# Fitting a nanobody to a cysteine hydrolase

On a cysteine hydrolase from Alphaproteobacteria, loops and neighbouring helical turns form a surface that mixes charged side chains with nonpolar spots. Our binder, a 122-residue nanobody, covers this patch.

Target sequence: MNNINAAPSAHDNTALKLLHETRSALLVVDMQVDFCSADGYVASLGLNPAPCRDIVPSLLEFIDGARSNEIPVLWVLANYDDALVPPTFLRRKREAGIDRDCCIPGTDGFEPYGVSPAEGEHQFIKHSYSAFTNPEFEKHLRSTNIETLVFAGVQTNVCIEATLRDAYNRGFHVVVAEDCVASHSPLLHESTLQNVRVLLGNVAPAIDIQSAWQKNIQTHKKEA

Starting nanobody: EVQVVESGGGLVQPGGSLRLSCAASGFTSGFKILSIGWYRQAPGNQHERVAIINLNGRTFYPDSVKGRFTISRDNAKNTGYLQMNSLKSEDTAVYYCATDMIITPREVLDYWGQGTQVTVSS

In silico complex, binder last:
């Protein structure tokens, strides 16, 4: 039985060891106007988008850190067009009485919020919660030998959680940047992070993850 | 303190043009303007967003003004602009500039100007 009392609180550098030993990518999920803006879809449902908006400063620094350390940055964007979402998604939308569309390409709501892909960074469109519902996503991870996914973006308890559970089940290591994920629901956000800590991977501050990436770069330079 | 100030409103005849400016000031180092939007409100109506430009320079307009209004930004001057052409009487309103900004390291905050009157009448 695993020793729950031995959970890493701020010691062992467990995420550091993993990031030294494996090839990782930073995955930025659903940082879009419709999720993060006061004028967006989440706000139109009467939910509070501010937690998702407020990670933008930390996430900008984290993305810059990934780029500076030559870590691939991968982008996941939702397109929840009624014609493209699964029947179960559409049924729940209708049962909730939701008429507004989310994340439609060509609208402001689809556009990246506060952060954006750089030239050459791959983008994957999804029509449901998990990025793995787009088969090109896993194909890309395998063809580029990515072993570890570092998660950032929104929402912690929805698209982040769905994607990280699929990643775990498909044999990818999971690291969550705890100050670069957010949800409109603080309770559900914390619940997801606890489940990751207990069962699925590691949760660490973005600065500790960046430190692990920097040491990896220094090792490669010495060997060259 | 951070301020957003509109200018450029006035009286114009139908078919005329106006250019509105939205200047942001009062920052400490480390700030970044994410989006600049223009909103209008006529008496008795809800406000309407008529243009937005995001950090990447992409722009969006409702059908009511598309093709007539053009938003732009000058990041070096922390200023946004709304070029309004082919103005109609229904464009008469108070026009507000709104921005959301990173105020490092704290959070993202929304800032609104005081509004500038645009009147289109013959």
């Amino acid at each position: 039985m695993n020793n729950i009392n031995a959970a890493p609180s701020a010691h062992d550098n467990t995420a550091l060891k993993l990031l030294h030993e494996t090839r990782s990518a930073l995955l930025v999920v659903d940082m879009q106007v419709d999720f993060c803006s006061a004028d967006g879809y989440v706000a139109s449902l009467g939910l509070n988008p501010a937690p998702c908006r407020d990670i933008v400063p930390s996430l900008l620094e984290f993305i810059d850190g990934a780029r500076s350390n030559e870590i691939p940055v991968l982008w996941v964007l939702a397109n929840y067009d009624d014609a493209l979402v699964p029947p179960t998604f559409l049924r729940r939308k209708r049962e909730a009485g939701i008429d507004r569309d989310c994340c439609i390409p060509g609208t402001d709501g689809f556009e990246p919020y506060g952060v954006s892909p750089a030239e050459g960074e791959h983008q994957f469109i999804k029509h449901s919660y998990s990025a793995f519902t787009n088969p090109e996503f896993e194909k890309h991870l395998r063809s580029t030998n990515i072993e570890t996914l570092v998660f950032a973006g929104v929402q912690t308890n929805v698209c982040i959680e769905a994607t990280l559970r699929d990643a775990y089940n498909r044999g990818f290591h999971v690291v969550v940047a705890e100050d670069c994920v957010a949800s409109h629901s603080p309770l559900l956000h914390e619940s997801t992070l606890q489940n990751v800590r207990v069962l699925l991977g590691n949760v660490a501050p973005a600065i500790d993850i960046q430190s692990a990436w920097q040491k990896n770069i220094q090792t490669h330079k010495k060997e060259a | 303190e951070v301020q957003v100030v509109e200018s450029g409103g006035g009286l114009v005849q139908p078919g005329g043009s106006l250019r509105l400016s939205c200047a942001a000031s009062g920052f400490t180092s480390g700030f970044k303007i994410l989006s600049i939007g223009w909103y209008r409100q006529a008496p008795g109506n809800q406000h309407e967003r008529v243009a937005i430009i995001n950090l990447n320079g992409r722009t969006f307009y409702p059908d009511s003004v598309k093709g007539r209004f053009t938003i732009s930004r000058d990041n070096a001057k922390n200023t946004g602009y709304l070029q309004m052409n082919s103005l109609k009487s229904e464009d008469t309103a108070v026009y507000y500039c709104a921005t959301d900004m990173i105020i490092t390291p704290r959070e993202v905050l929304d800032y609104w100007g005081q509004g500038t009157q645009v009147t289109v009448s013959s």

All structures and outcomes here come from computation, not experiment. Numbering is sequential along each chain rather than by an antibody scheme. Each mutant is built on and compared with the running best, initially the starting nanobody.

## R58N and V108Y

True or false: R58N with V108Y costs the nanobody some predicted binding?

Prediction: True, and the loss is large.

In CDR2, Arg58 forms a salt bridge with target Glu111. In CDR3, Val108 rests against target Arg53 and Pro57 and makes backbone hydrogen bonds. Asparagine drops the charge and tyrosine adds bulk. Either could hurt, but the mutant cannot be placed reliably enough to tell.

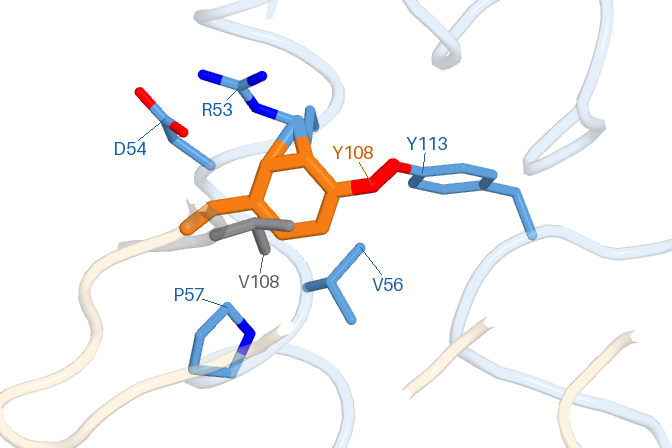
V108Y, with the old side chain gray, the new one orange, and target residues including Arg53, Asp54 and Pro57 blue. Only one of the repeated predictions is pictured each time, with dashes for its possible hydrogen bonds; some don't hold up in repeat predictions, and the text doesn't count them.

## K32F and L55T

Where does K32F with L55T belong: stronger predicted binder, weaker, or no change?

Prediction: Much weaker.

Binder Lys32 and Leu55 only graze target Leu60 and Gly114, respectively. The mutant has no dependable docking position, and those faint contacts do not explain why.

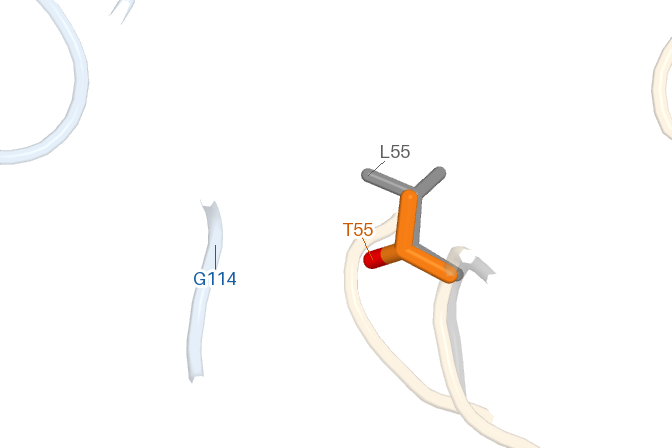
L55T beside target Gly114.

## I52K and D100I

Consider I52K with D100I. Does the pair raise, lower or preserve modelled binding?

Prediction: It lowers it sharply.

Binder Asp100 hydrogen-bonds to target Tyr113, which an isoleucine side chain cannot do. Binder Ile52 just brushes target Asp108, where lysine might seem welcome, yet no convincing complex emerges. The missing hydrogen bond is one possible cause.

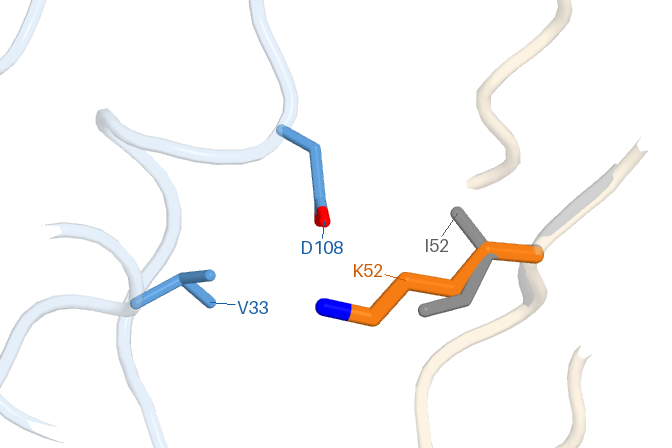
I52K, overlaid on the earlier pose, near target Val33 and Asp108.

## L55F and R58K

With L55F and R58K, would the nanobody be expected to hold on more firmly?

Prediction: Yes, more firmly.

Where binder Leu55 skimmed target Gly114, Phe55 lies along the target loop from Tyr113 to Ser116. Binder Lys58 keeps the salt bridge to target Glu111. The broad ring probably supplies the gain, though neither substitution is tested alone. Both enter the running best.

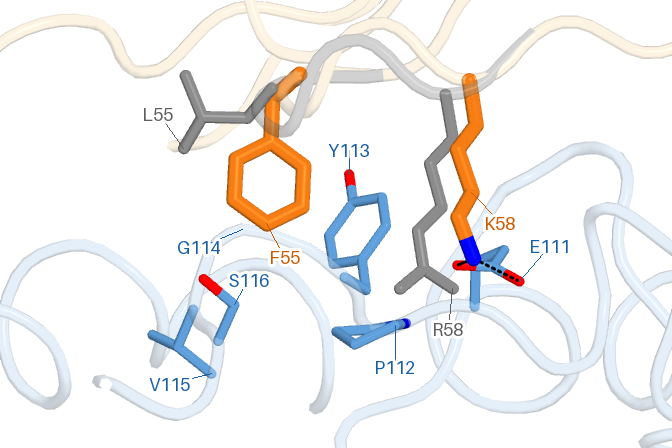
L55F and R58K beside target residues Glu111 through Ser116.

## S35R and D100E

True or false: S35R with D100E weakens computed binding?

Prediction: False; it strengthens it greatly.

In CDR1, Ser35 has no lasting partner, whereas Arg35 forms salt bridges with target Asp39 and Asp108. Binder Glu100, one carbon longer than aspartate, keeps the hydrogen bond to target Tyr113 and adds one to target Ser37. Both longer side chains seem to reach partners the shorter ones miss, and both are carried forward.

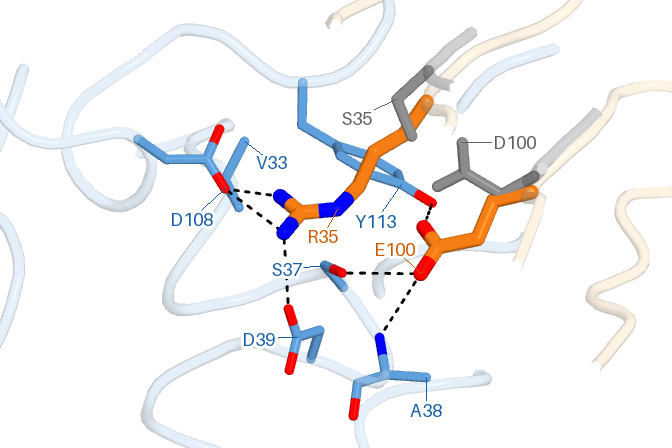
S35R and D100E with target Ser37, Asp39, Asp108 and Tyr113.

## F55L and E100L

Is F55L with E100L a stronger predicted binder, a weaker one, or unchanged?

Prediction: A far weaker one.

The binder gives up the ring lying along target Pro112 to Ser116, plus the carboxylate that bonds to target Ser37 and Tyr113. Leucine likely replaces neither well, although the mutant's placement is too uncertain to show new contacts.

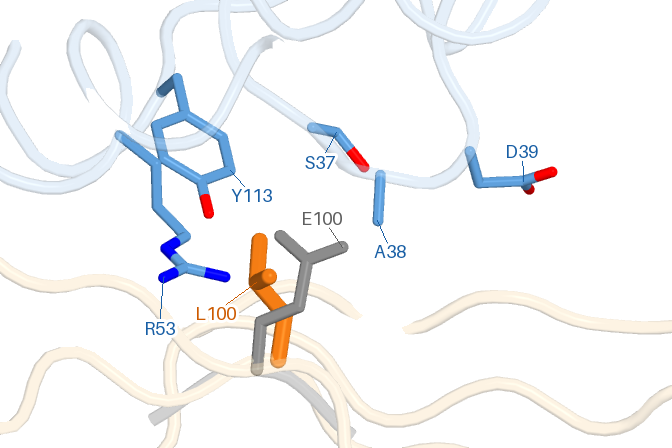
E100L, overlaid on the earlier pose, near target Ser37 and Tyr113.

## R106K and E107K

Take R106K with E107K. Does modelled binding rise, fall or hold?

Prediction: It holds about level.

Binder Arg106 has a salt bridge to target Glu61, while Lys106 merely brushes target Asp54 and Pro57. Binder position 107 grazes that proline with either charge. The bridge appears dispensable, and the running best stays as it is.

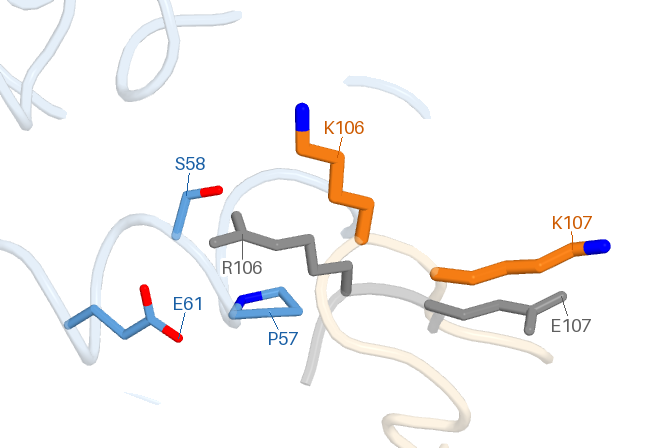
R106K and E107K near target Pro57, Ser58 and Glu61.

## R35Q and R106E

Would R35Q with R106E tighten the predicted grip?

Prediction: No, it loosens it greatly.

Neutral glutamine cannot reproduce binder Arg35's salt bridges to target Asp39 and Asp108, and binder Glu106 could repel target Glu61. No trustworthy pose results. Since the Glu61 bridge looked dispensable, losing Arg35 is a reasonable suspect, but repulsion may contribute.

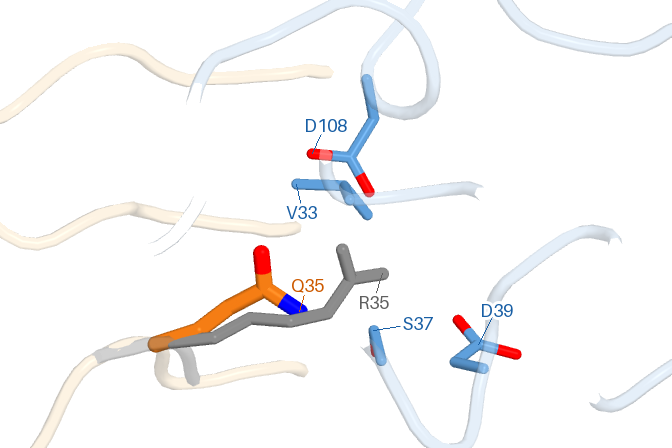
R35Q, overlaid on the earlier pose, near target Asp39 and Asp108.

## F55I, V108W and D110Y

True or false: combining F55I, V108W and D110Y sacrifices predicted binding?

Prediction: True, a great deal of it.

The binder loses its Phe55 ring and the salt bridge from its Asp110 to target Arg53. Tryptophan may also crowd the spot where valine meets target Arg53, Asp54 and Pro57. With no reliable complex, the blame cannot be divided.

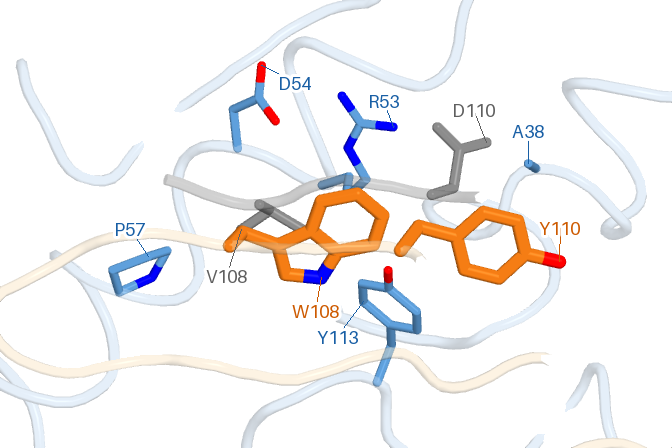
V108W and D110Y near target Arg53, Asp54 and Pro57.

## R35Q, K58R and V108D

Which bin fits R35Q, K58R and V108D together: stronger, weaker or unchanged in the model?

Prediction: Much weaker.

Arginine at binder position 58 has paired with target Glu111 before, making it the least likely culprit. More plausibly, the binder misses Arg35's salt bridges, or its new aspartate is repelled by target Asp54. The mutant's own contacts remain unresolved.

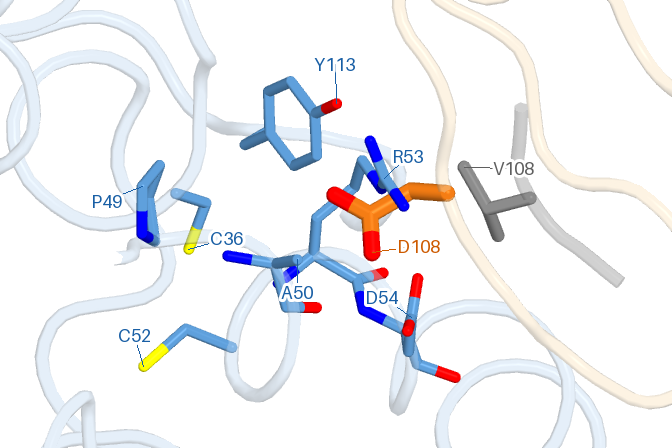
V108D, overlaid on the earlier pose, near target Arg53 and Asp54.

## K58N and E100D

Consider K58N with E100D. Is computed binding raised, lowered or preserved?

Prediction: Lowered.

Binder Asn58 hydrogen-bonds to target Glu111 but lacks lysine's salt bridge and packing. Binder Asp100 still bonds to target Tyr113 but no longer reaches target Ser37. Both shorter side chains keep only part of the job, which probably explains the decline.

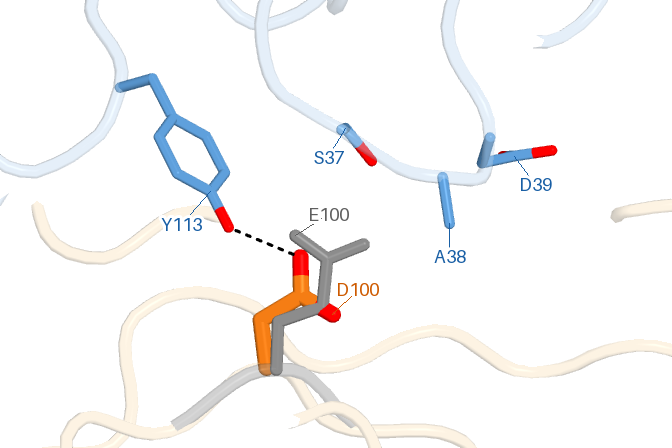
E100D with target Ser37 and Tyr113.

## E100Q and V108Q

If the nanobody carried E100Q and V108Q, would its modelled hold be firmer?

Prediction: No, far less firm.

Glutamine matches binder Glu100 in length but is neutral, so it may accept weaker hydrogen bonds from target Ser37 and Tyr113. Replacing binder Val108 puts a longer, polar group where valine met target Pro57. There is no credible pose against which to check either idea.

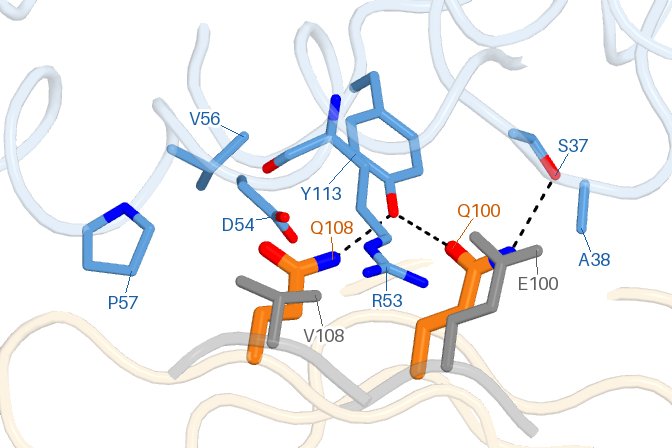
E100Q and V108Q near target Ser37, Arg53, Pro57 and Tyr113.

## I102Y and E107W

True or false: I102Y with E107W reduces predicted binding?

Prediction: True, by a wide margin.

Binder Ile102 sits against target Pro57, and Tyr102 extends that contact to target Val56 and Leu60. Binder Trp107 loses glutamate's faint touch on the proline, while binder Arg35 gains packing against target Asp39. These contacts do not explain the loss: touching more need not mean fitting better.

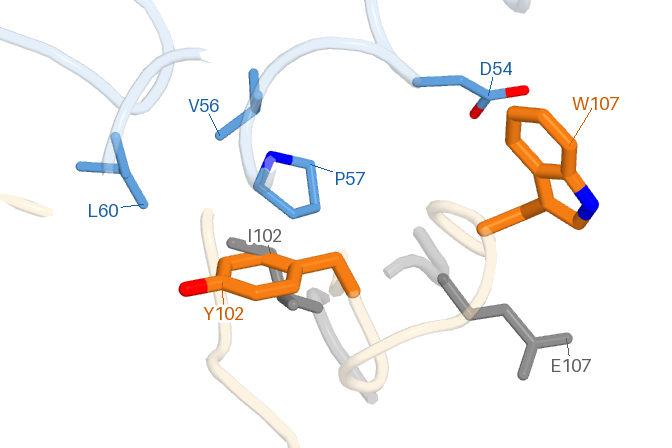
I102Y and E107W near target Val56, Pro57 and Leu60.

## N56Q, R106K and L109A

How would you sort N56Q, R106K and L109A together: stronger predicted binder, weaker, or no change?

Prediction: Stronger.

Binder Asn56 initially hydrogen-bonds to target Ser116 but has no stable contact in the running best; the longer Gln56 restores that bond. Binder Lys106 gives up the bridge to target Glu61, and binder Ala109 lightly touches target Arg53, where leucine had no steady partner. Binder Arg35 also settles against target Val33 and Asp39. The restored bond and added packing may both help, and all three substitutions are kept.

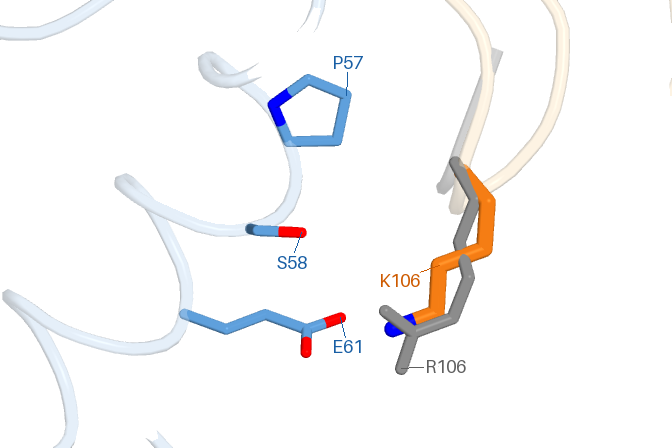
R106K near target Pro57, Ser58 and Glu61.

## S35R, L55F, N56Q, R58K, D100E, R106K and L109A together

The overall best carries these seven substitutions. It is predicted to bind far better than the start, with a confidently modelled interface.

Final nanobody: EVQVVESGGGLVQPGGSLRLSCAASGFTSGFKILRIGWYRQAPGNQHERVAIINFQGKTFYPDSVKGRFTISRDNAKNTGYLQMNSLKSEDTAVYYCATEMIITPKEVADYWGQGTQVTVSS

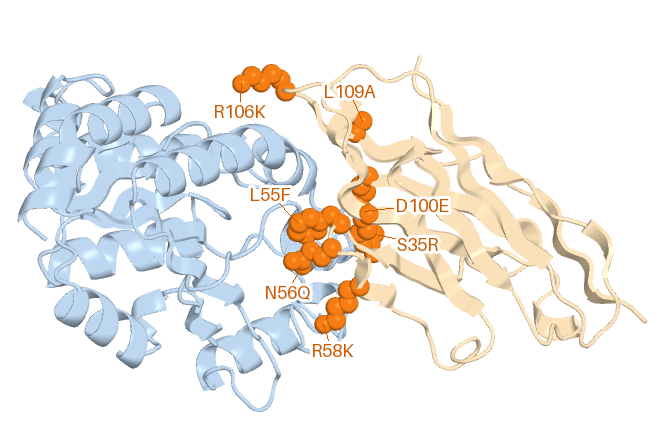
The final complex, with the target pale blue, the binder pale orange and side chains that differ from the start as orange spheres.

## What this target wants

Because substitutions come in groups, individual preferences are inferences. The predictions favor positive charges facing the target's acidic loops: binder Arg35 for target Asp39 and Asp108, and lysine or arginine at binder position 58 for target Glu111. They also favor binder Glu100 reaching target Ser37 and Tyr113, Phe55 covering the target's Pro112 to Ser116 stretch, and Gln56 bonding to that serine.

Supporting contacts persist from the start: binder Phe60 against target Thr107, Asp108 and Glu111, the binder's aliphatic Ile102 and Val108 against target Pro57, and binder Asp110 paired with target Arg53.

On the binder, the predictions argue against neutralizing positions 35, 58 or 100, removing the ring at 55, or putting bulky or polar side chains at 108.